Student: The target is the transcription antitermination protein NusB from unclassified Mycoplasmatales, possibly just one domain of it: MFRLDKRKIFLLYRYYLLDNVTKIENEYDEERIIWLNKFNTKKKYLEERIGVNLKRTFTFSCLPPLEKAILTYSGYEMLFNQNFGYERMIIDQTINFSKAYLEEEKYKYINKVLDLLLNKKKL

The starting design is a 73-residue minibinder: SEKEIEEKIVKEALRLAKEEFEKNNPSKAELQEFIGFKVIKLAKENGVPGSQNLHARIIDETMEKYEERYINQ

Here is the predicted structure of the unmutated complex.
Amino acid sequence: MFRLDKRKIFLLYRYYLLDNVTKIENEYDEERIIWLNKFNTKKKYLEERIGVNLKRTFTFSCLPPLEKAILTYSGYEMLFNQNFGYERMIIDQTINFSKAYLEEEKYKYINKVLDLLLNKKKL
Amino acid sequence: SEKEIEEKIVKEALRLAKEEFEKNNPSKAELQEFIGFKVIKLAKENGVPGSQNLHARIIDETMEKYEERYINQ
Repeated sequence: MFRLDKRKIFLLYRYYLLDNVTKIENEYDEERIIWLNKFNTKKKYLEERIGVNLKRTFTFSCLPPLEKAILTYSGYEMLFNQNFGYERMIIDQTINFSKAYLEEEKYKYINKVLDLLLNKKKL
Repeated sequence: SEKEIEEKIVKEALRLAKEEFEKNNPSKAELQEFIGFKVIKLAKENGVPGSQNLHARIIDETMEKYEERYINQ
């Protein structure tokens, strides 16, 4: 059973907000550091895959840091963290999180991007 | 003004953090995560865009004030 981990989203939020200029590994427990190291092996792939699903006028790098964190966290958990069969649950929980923390309309594009990422189909 | 909104968010995030950790002092990471999400949510409620470095500055200020008032004596 999958449960969205807000602590990991916040870790990625800080990572994107600080643009890697601050070493933050010493601030977190071993479990999150291990998770981060595994995430980092897929980070560029996730950013590229998410980027191709954005509107033509937007790039991944131009997204706000919290949106980057939400998309890459959920993409990683769906595709690479052995959550087979839970992908829809991950998206549903991500949308609920997005409704709580992002501007009222943003959850809609988050849903579309994650659905495209999961389906591996051209829109 | 932007400074007035910032002060409002810092004050409210401090109040919420004091309430949350009334019985047990948080680790630095726990405090930062709590304050971070409260600041993000309060900024949303006050119409502050999520793309500004304002969140980082407000989080840092709130952390410093919490540590000064409730941890460091």

How does it sit on the target?

Tutor: Every structure and outcome here is a prediction, with no measured affinity behind it. The binder leans mainly on its second helix. Its Phe37 rests against the target's Lys6, Phe10, Phe97 and Tyr101, with Ile40 and Lys41 also meeting that tyrosine. Toward one end, binder Glu33 forms a salt bridge with target Arg32, and binder Gln32 hydrogen-bonds to target Arg14. At the other, binder Lys44 hydrogen-bonds to the target's backbone at Lys99, Ala100 and Leu102.

Student: What does E67R do, in the binder's third helix?

Tutor: It scores below the starting design. Glu67 has no steady contact with the target, yet with arginine the binder has no reliable placement. The contacts don't explain why.

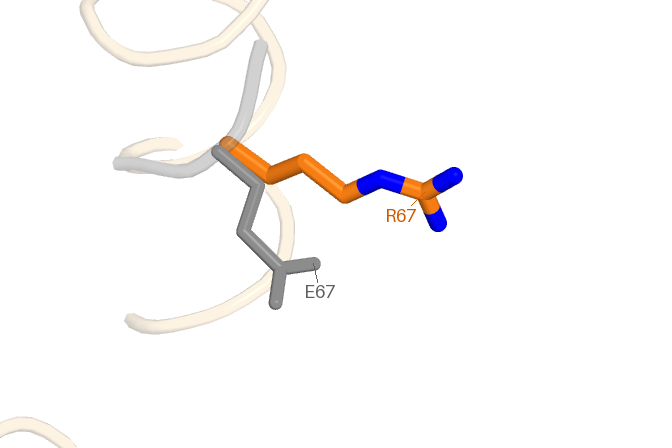
E67R overlaid on the earlier pose, with the old side chain gray and the new one orange; target residues, blue in these close-ups, are too distant to appear. The close-ups each come from a single predicted structure, whose polar contacts are dashed; only those that persist from model to model count as bonds in the text.

Student: And F37L with I40K, both in the second helix?

Tutor: The pair is predicted to destabilize the complex greatly, leaving its arrangement uncertain. Leucine offers less surface than Phe37 to the target's aromatic rings, and lysine puts a charge where Ile40 meets the target's Tyr13, Leu66 and Tyr101. Either could be responsible.

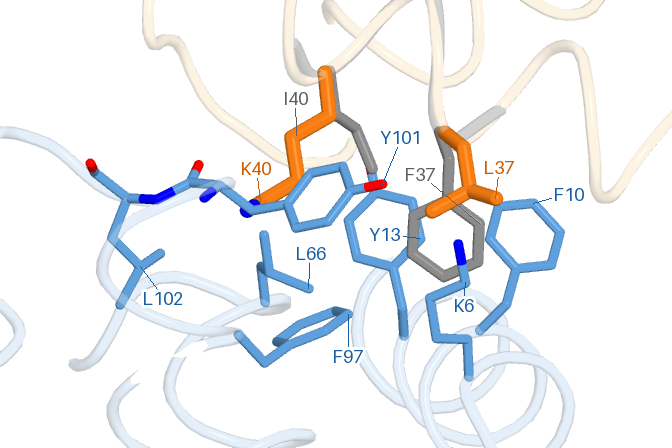
F37L and I40K overlaid on the earlier pose, near target Phe10, Tyr13, Leu66, Phe97 and Tyr101.

Student: How about E33A with F37Y?

Tutor: That design comes out far behind in the prediction, without a dependable binding position. Alanine cannot reproduce Glu33's salt bridge to target Arg32, while tyrosine adds a hydroxyl that may fit poorly among the target's rings. Their effects can't be separated.

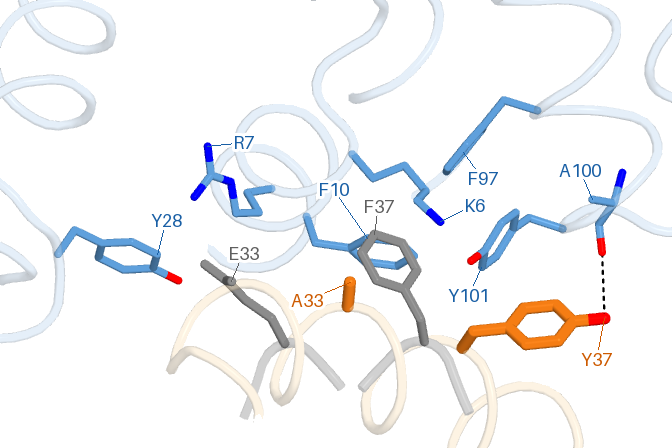
F37Y and E33A with target Lys6, Arg7, Phe10, Phe97 and Tyr101.

Student: What happens with E33D and N53H?

Tutor: The modelled interface deteriorates. Asp33 keeps the salt bridge to target Arg32 but loses glutamate's packing against target Arg7 and Phe10, which suggests that charge is only part of this position's job. Position 53, in the third helix, makes no lasting target contact either way, though it could still contribute.

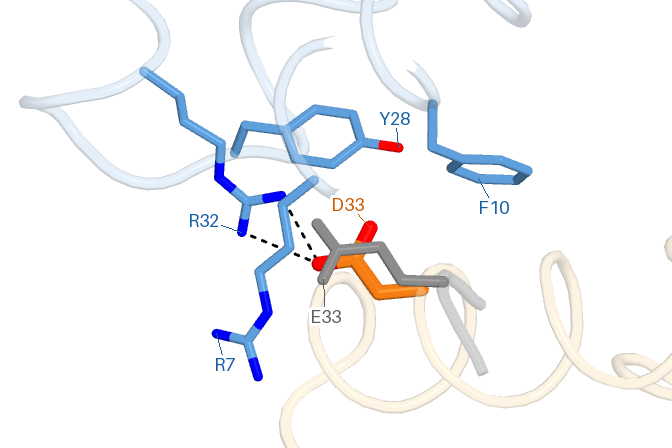
E33D beside target Arg7, Phe10, Tyr28 and Arg32.

Student: What about F37A, K44F and I59M together?

Tutor: By the model, this design is far less likely to bind, and it finds no convincing pose. Alanine removes the ring at 37, and phenylalanine cannot donate Lys44's hydrogen bonds to the target backbone. Both are plausible causes. Ile59, in the third helix, only grazes target Tyr13 to begin with.

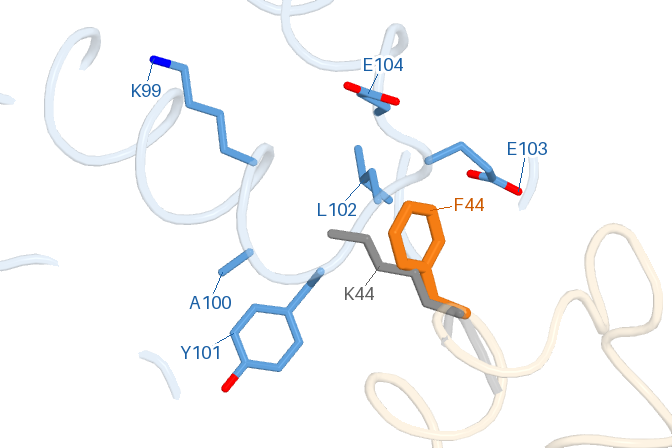
K44F overlaid on the earlier pose, beside the target stretch from Lys99 to Glu104.

Student: And P49G, in the loop between the second and third helices?

Tutor: It scores far above the starting design and becomes the best design so far. Proline and glycine alike only brush target Glu103, but nearby, binder Gln52 now packs against target Pro64. Proline restricts the backbone and glycine frees it, so I infer that the loop lets the third helix settle more comfortably.

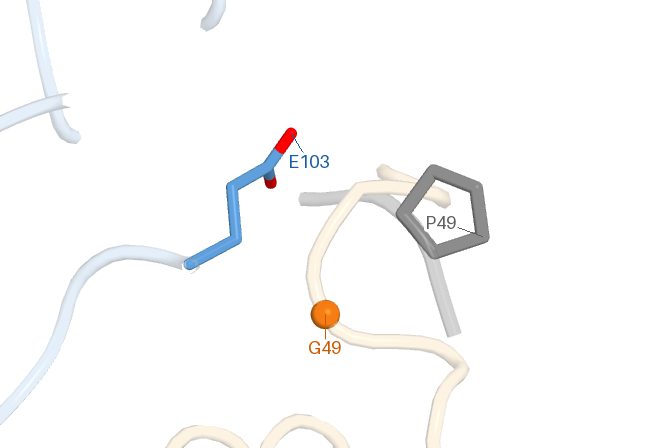
P49G near target Glu103.

Student: With Gly49 carried forward, what does E33T do?

Tutor: It comes out behind in the prediction. Threonine preserves the packing on target Arg7 and Phe10, but the salt bridge to target Arg32 disappears. Leaving that arginine without its acidic partner is the likely cost.

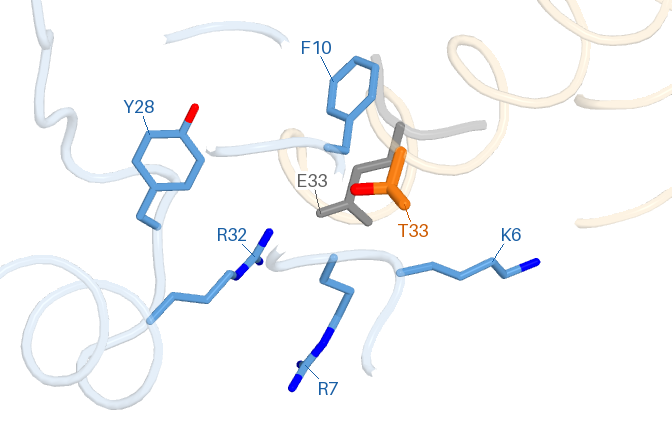
E33T with target Lys6, Arg7, Phe10, Tyr28 and Arg32.

Student: How do E33V, K44W and G50R fare together?

Tutor: They score far below the best design so far, with no trustworthy placement. Valine cannot pair with target Arg32, and tryptophan is a bulky substitute for lysine's slender hydrogen-bond donor. Arginine also replaces the loop's Gly50, whose backbone hydrogen-bonds to target Glu103. Any of these could matter.

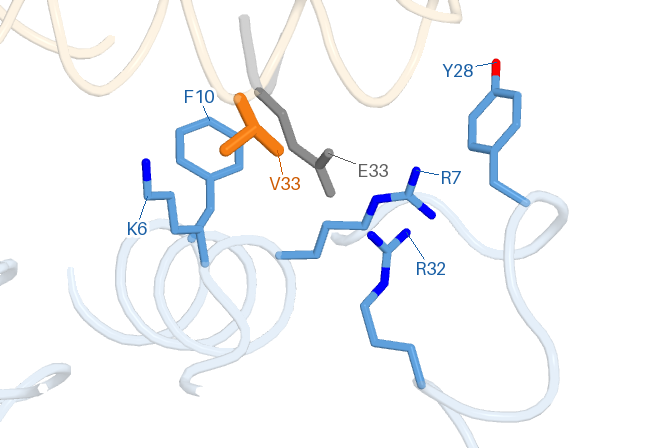
E33V among target Lys6, Arg7, Phe10, Tyr28 and Arg32.

Student: What about E30D, E33T and K41A, all in the second helix?

Tutor: The modelled interface improves, making this the best design so far. Glu30 has no steady target contact, but Asp30 takes over the salt bridge to target Arg32, while Thr33 packs on target Arg7 and Phe10. Ala41 still meets target Tyr101, as lysine does, and Phe37 gains contact with target Ile9.

Student: So threonine depends on its neighbors?

Tutor: Apparently, since it loses ground alone. Handing the salt bridge to a residue one helical turn away is a reasonable explanation, although K41A may share the credit. All three mutations carry forward.

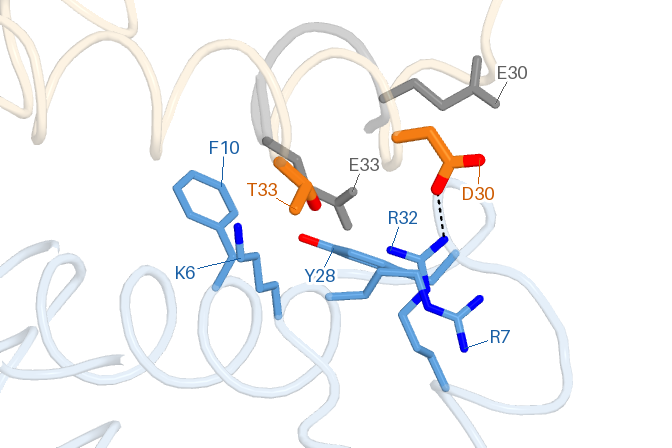
E33T and E30D with target Arg7, Phe10, Tyr28 and Arg32.

Student: What do A29L, F37A and A56I do?

Tutor: They are predicted to destabilize the complex severely, and the binder's position becomes unclear. Removing Phe37's ring probably leaves a gap among the target's hydrophobic side chains. Meanwhile, binder Ala29 and Ala56 already touch target Tyr28 and Leu17, respectively, so larger residues might crowd them.

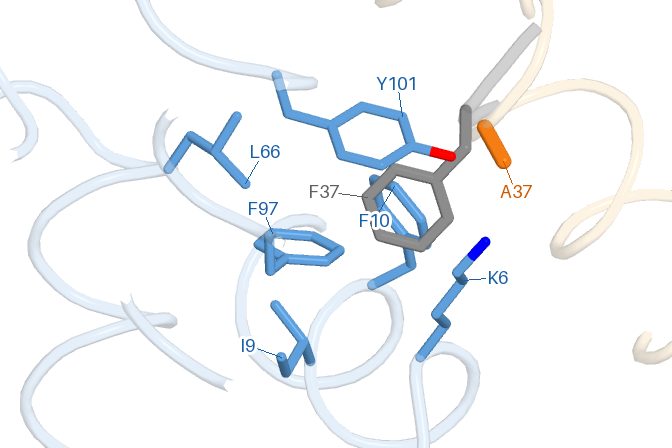
F37A with target Lys6, Ile9, Phe10, Phe97 and Tyr101.

Student: And D30Y, K44V and G50A?

Tutor: That combination falls far behind in the prediction and yields no credible pose. Tyrosine removes the charge facing target Arg32, and valine's side chain cannot hydrogen-bond to the backbone of target Lys99 and Leu102. Alanine may also constrain the loop beside target Glu103. No single mutation can be blamed.

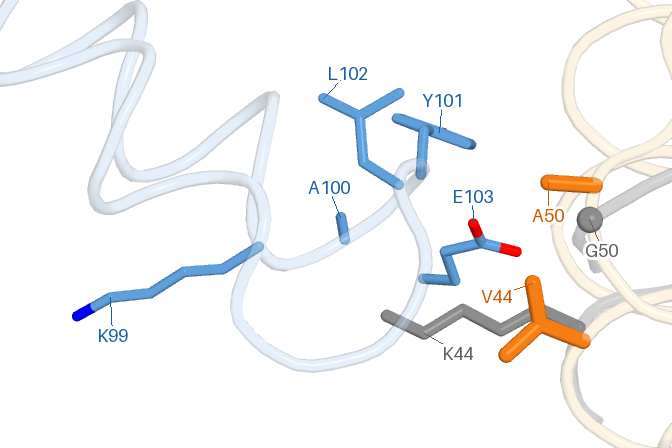
K44V and G50A overlaid on the earlier pose, near target Lys99 through Glu103.

Student: What comes of G50K with Q52W?

Tutor: The modelled interface deteriorates sharply. Trp52 keeps glutamine's contacts with target Pro64 and Pro65 and reaches target Leu17 too. However, Lys50 loses the backbone hydrogen bond to target Glu103, despite their opposite charges. Binder Ile40 and Ala41 come away from target Tyr101, and Phe37 from target Ile9. A local gain seems to come with a poorer fit along the second helix.

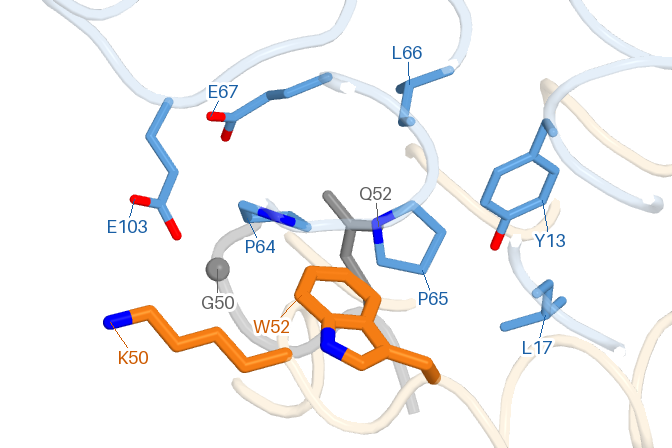
Q52W and G50K with target Leu17, Pro64, Pro65 and Glu103.

Student: How about A41W with Q52F?

Tutor: The model makes this design less likely to bind. Trp41 packs on target Tyr101, which alanine already does, and Phe52 keeps target Pro64 but loses Pro65. The added bulk finds no new partners, though either mutation could account for the decline.

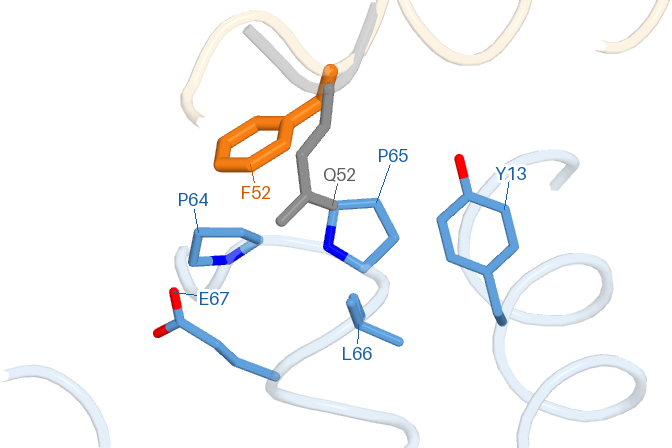
Q52F near target Tyr13, Pro64, Pro65 and Leu66.

Student: And Q32T, A41S and K44R?

Tutor: They score below the best design so far. Thr32 retains glutamine's packing on target Phe10, but Ser41 has little contact with target Tyr101. Arg44 hydrogen-bonds to the target backbone at Lys99 and Ala100 instead of Lys99 and Leu102, and packs on Tyr101 instead of Leu102. Binder Phe37 also loses target Ile9, and Ile40 loses target Leu66. Even conservative mutations may shift how the helix sits.

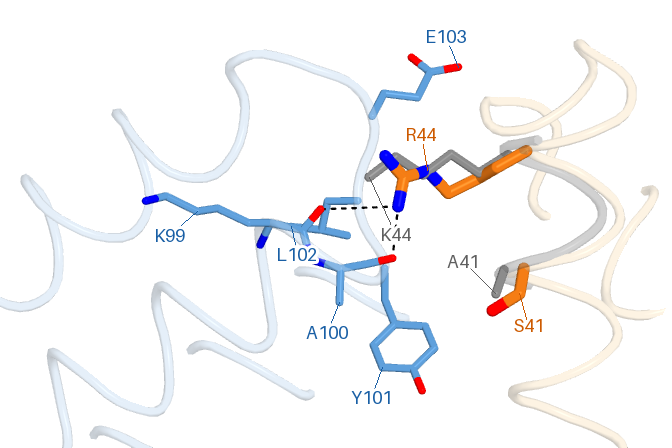
K44R and A41S beside target Lys99, Ala100, Tyr101 and Leu102.

Student: What does Q32D do alongside V48L, in the loop?

Tutor: The pair is predicted to stabilize the complex, and both mutations enter the best design so far. The local contacts don't explain it. Asp32 gives up packing on target Phe10 and lies near the like-charged target Glu27, while position 48 has no steady target contact as valine or leucine. Gly50 even loses its hydrogen bond to target Glu103. However, binder Gln52 gains target Leu66, and Ile59 now packs on target Tyr13, so a better-seated third helix may outweigh the losses.

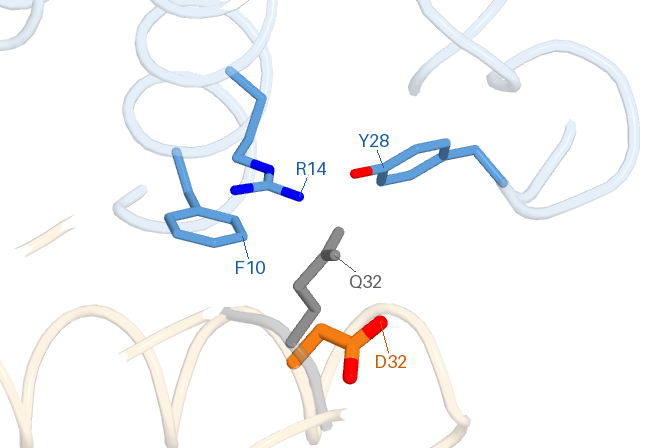
Q32D with target Phe10, Arg14 and Tyr28.

Student: What about S51M, M63I and E67R?

Tutor: The design comes out about level in the prediction, so these mutations aren't kept. Loop position 51 still has no lasting target contact, and Ile63, like methionine, just skims target Arg14. Arg67 now forms a salt bridge with target Glu27. Binder Ala29 also gains that glutamate, Ile40 gains target Tyr13, and Lys44 hydrogen-bonds to the backbone of target Ala100. Extra contacts don't guarantee a better prediction.

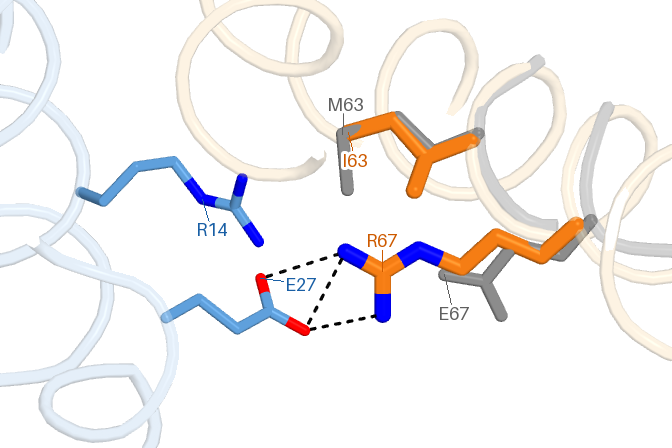
M63I and E67R with target Arg14 and Glu27.

Student: Which design is best overall?

Tutor: The one carrying E30D, Q32D, E33T, K41A, V48L and P49G. It scores far above the start, and its interface is predicted with confidence: SEKEIEEKIVKEALRLAKEEFEKNNPSKADLDTFIGFKVIALAKENGLGGSQNLHARIIDETMEKYEERYINQ

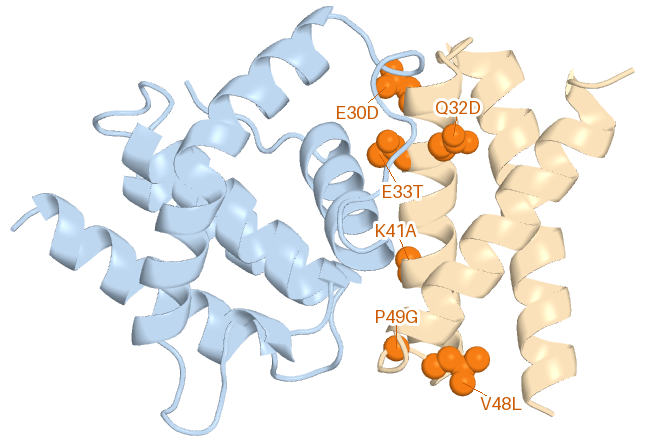
The final complex, with the target pale blue, the binder pale orange and side chains that differ from the start as orange spheres.

Student: So what does this target want from a binder?

Tutor: The predictions favor phenylalanine at binder position 37, against the target's Lys6, Ile9, Phe10, Phe97 and Tyr101, with nonpolar Ile40 and small Ala41 also meeting that tyrosine. They favor lysine at 44, bonding to the target backbone. Every design replacing Phe37 or Lys44 falls behind, though always with other mutations present. They also favor an acid facing target Arg32 together with packing on target Arg7 and Phe10, supplied here by Asp30 and Thr33.

In the binder's loop, glycine in place of Pro49 is the clearest single gain. Along the third helix, the favored arrangement has Gln52 against target Pro64, Pro65 and Leu66, hydrogen-bonding to that leucine's backbone. Binder Ala56 meets target Leu17, Ile59 meets target Tyr13, and Asp60 forms a salt bridge with target Arg14.

The predictions argue against leaving target Arg32 unpaired and, more tentatively because the mutations come in groups, against replacing binder Gly50 or putting large aromatic side chains at binder positions 41, 44 and 52.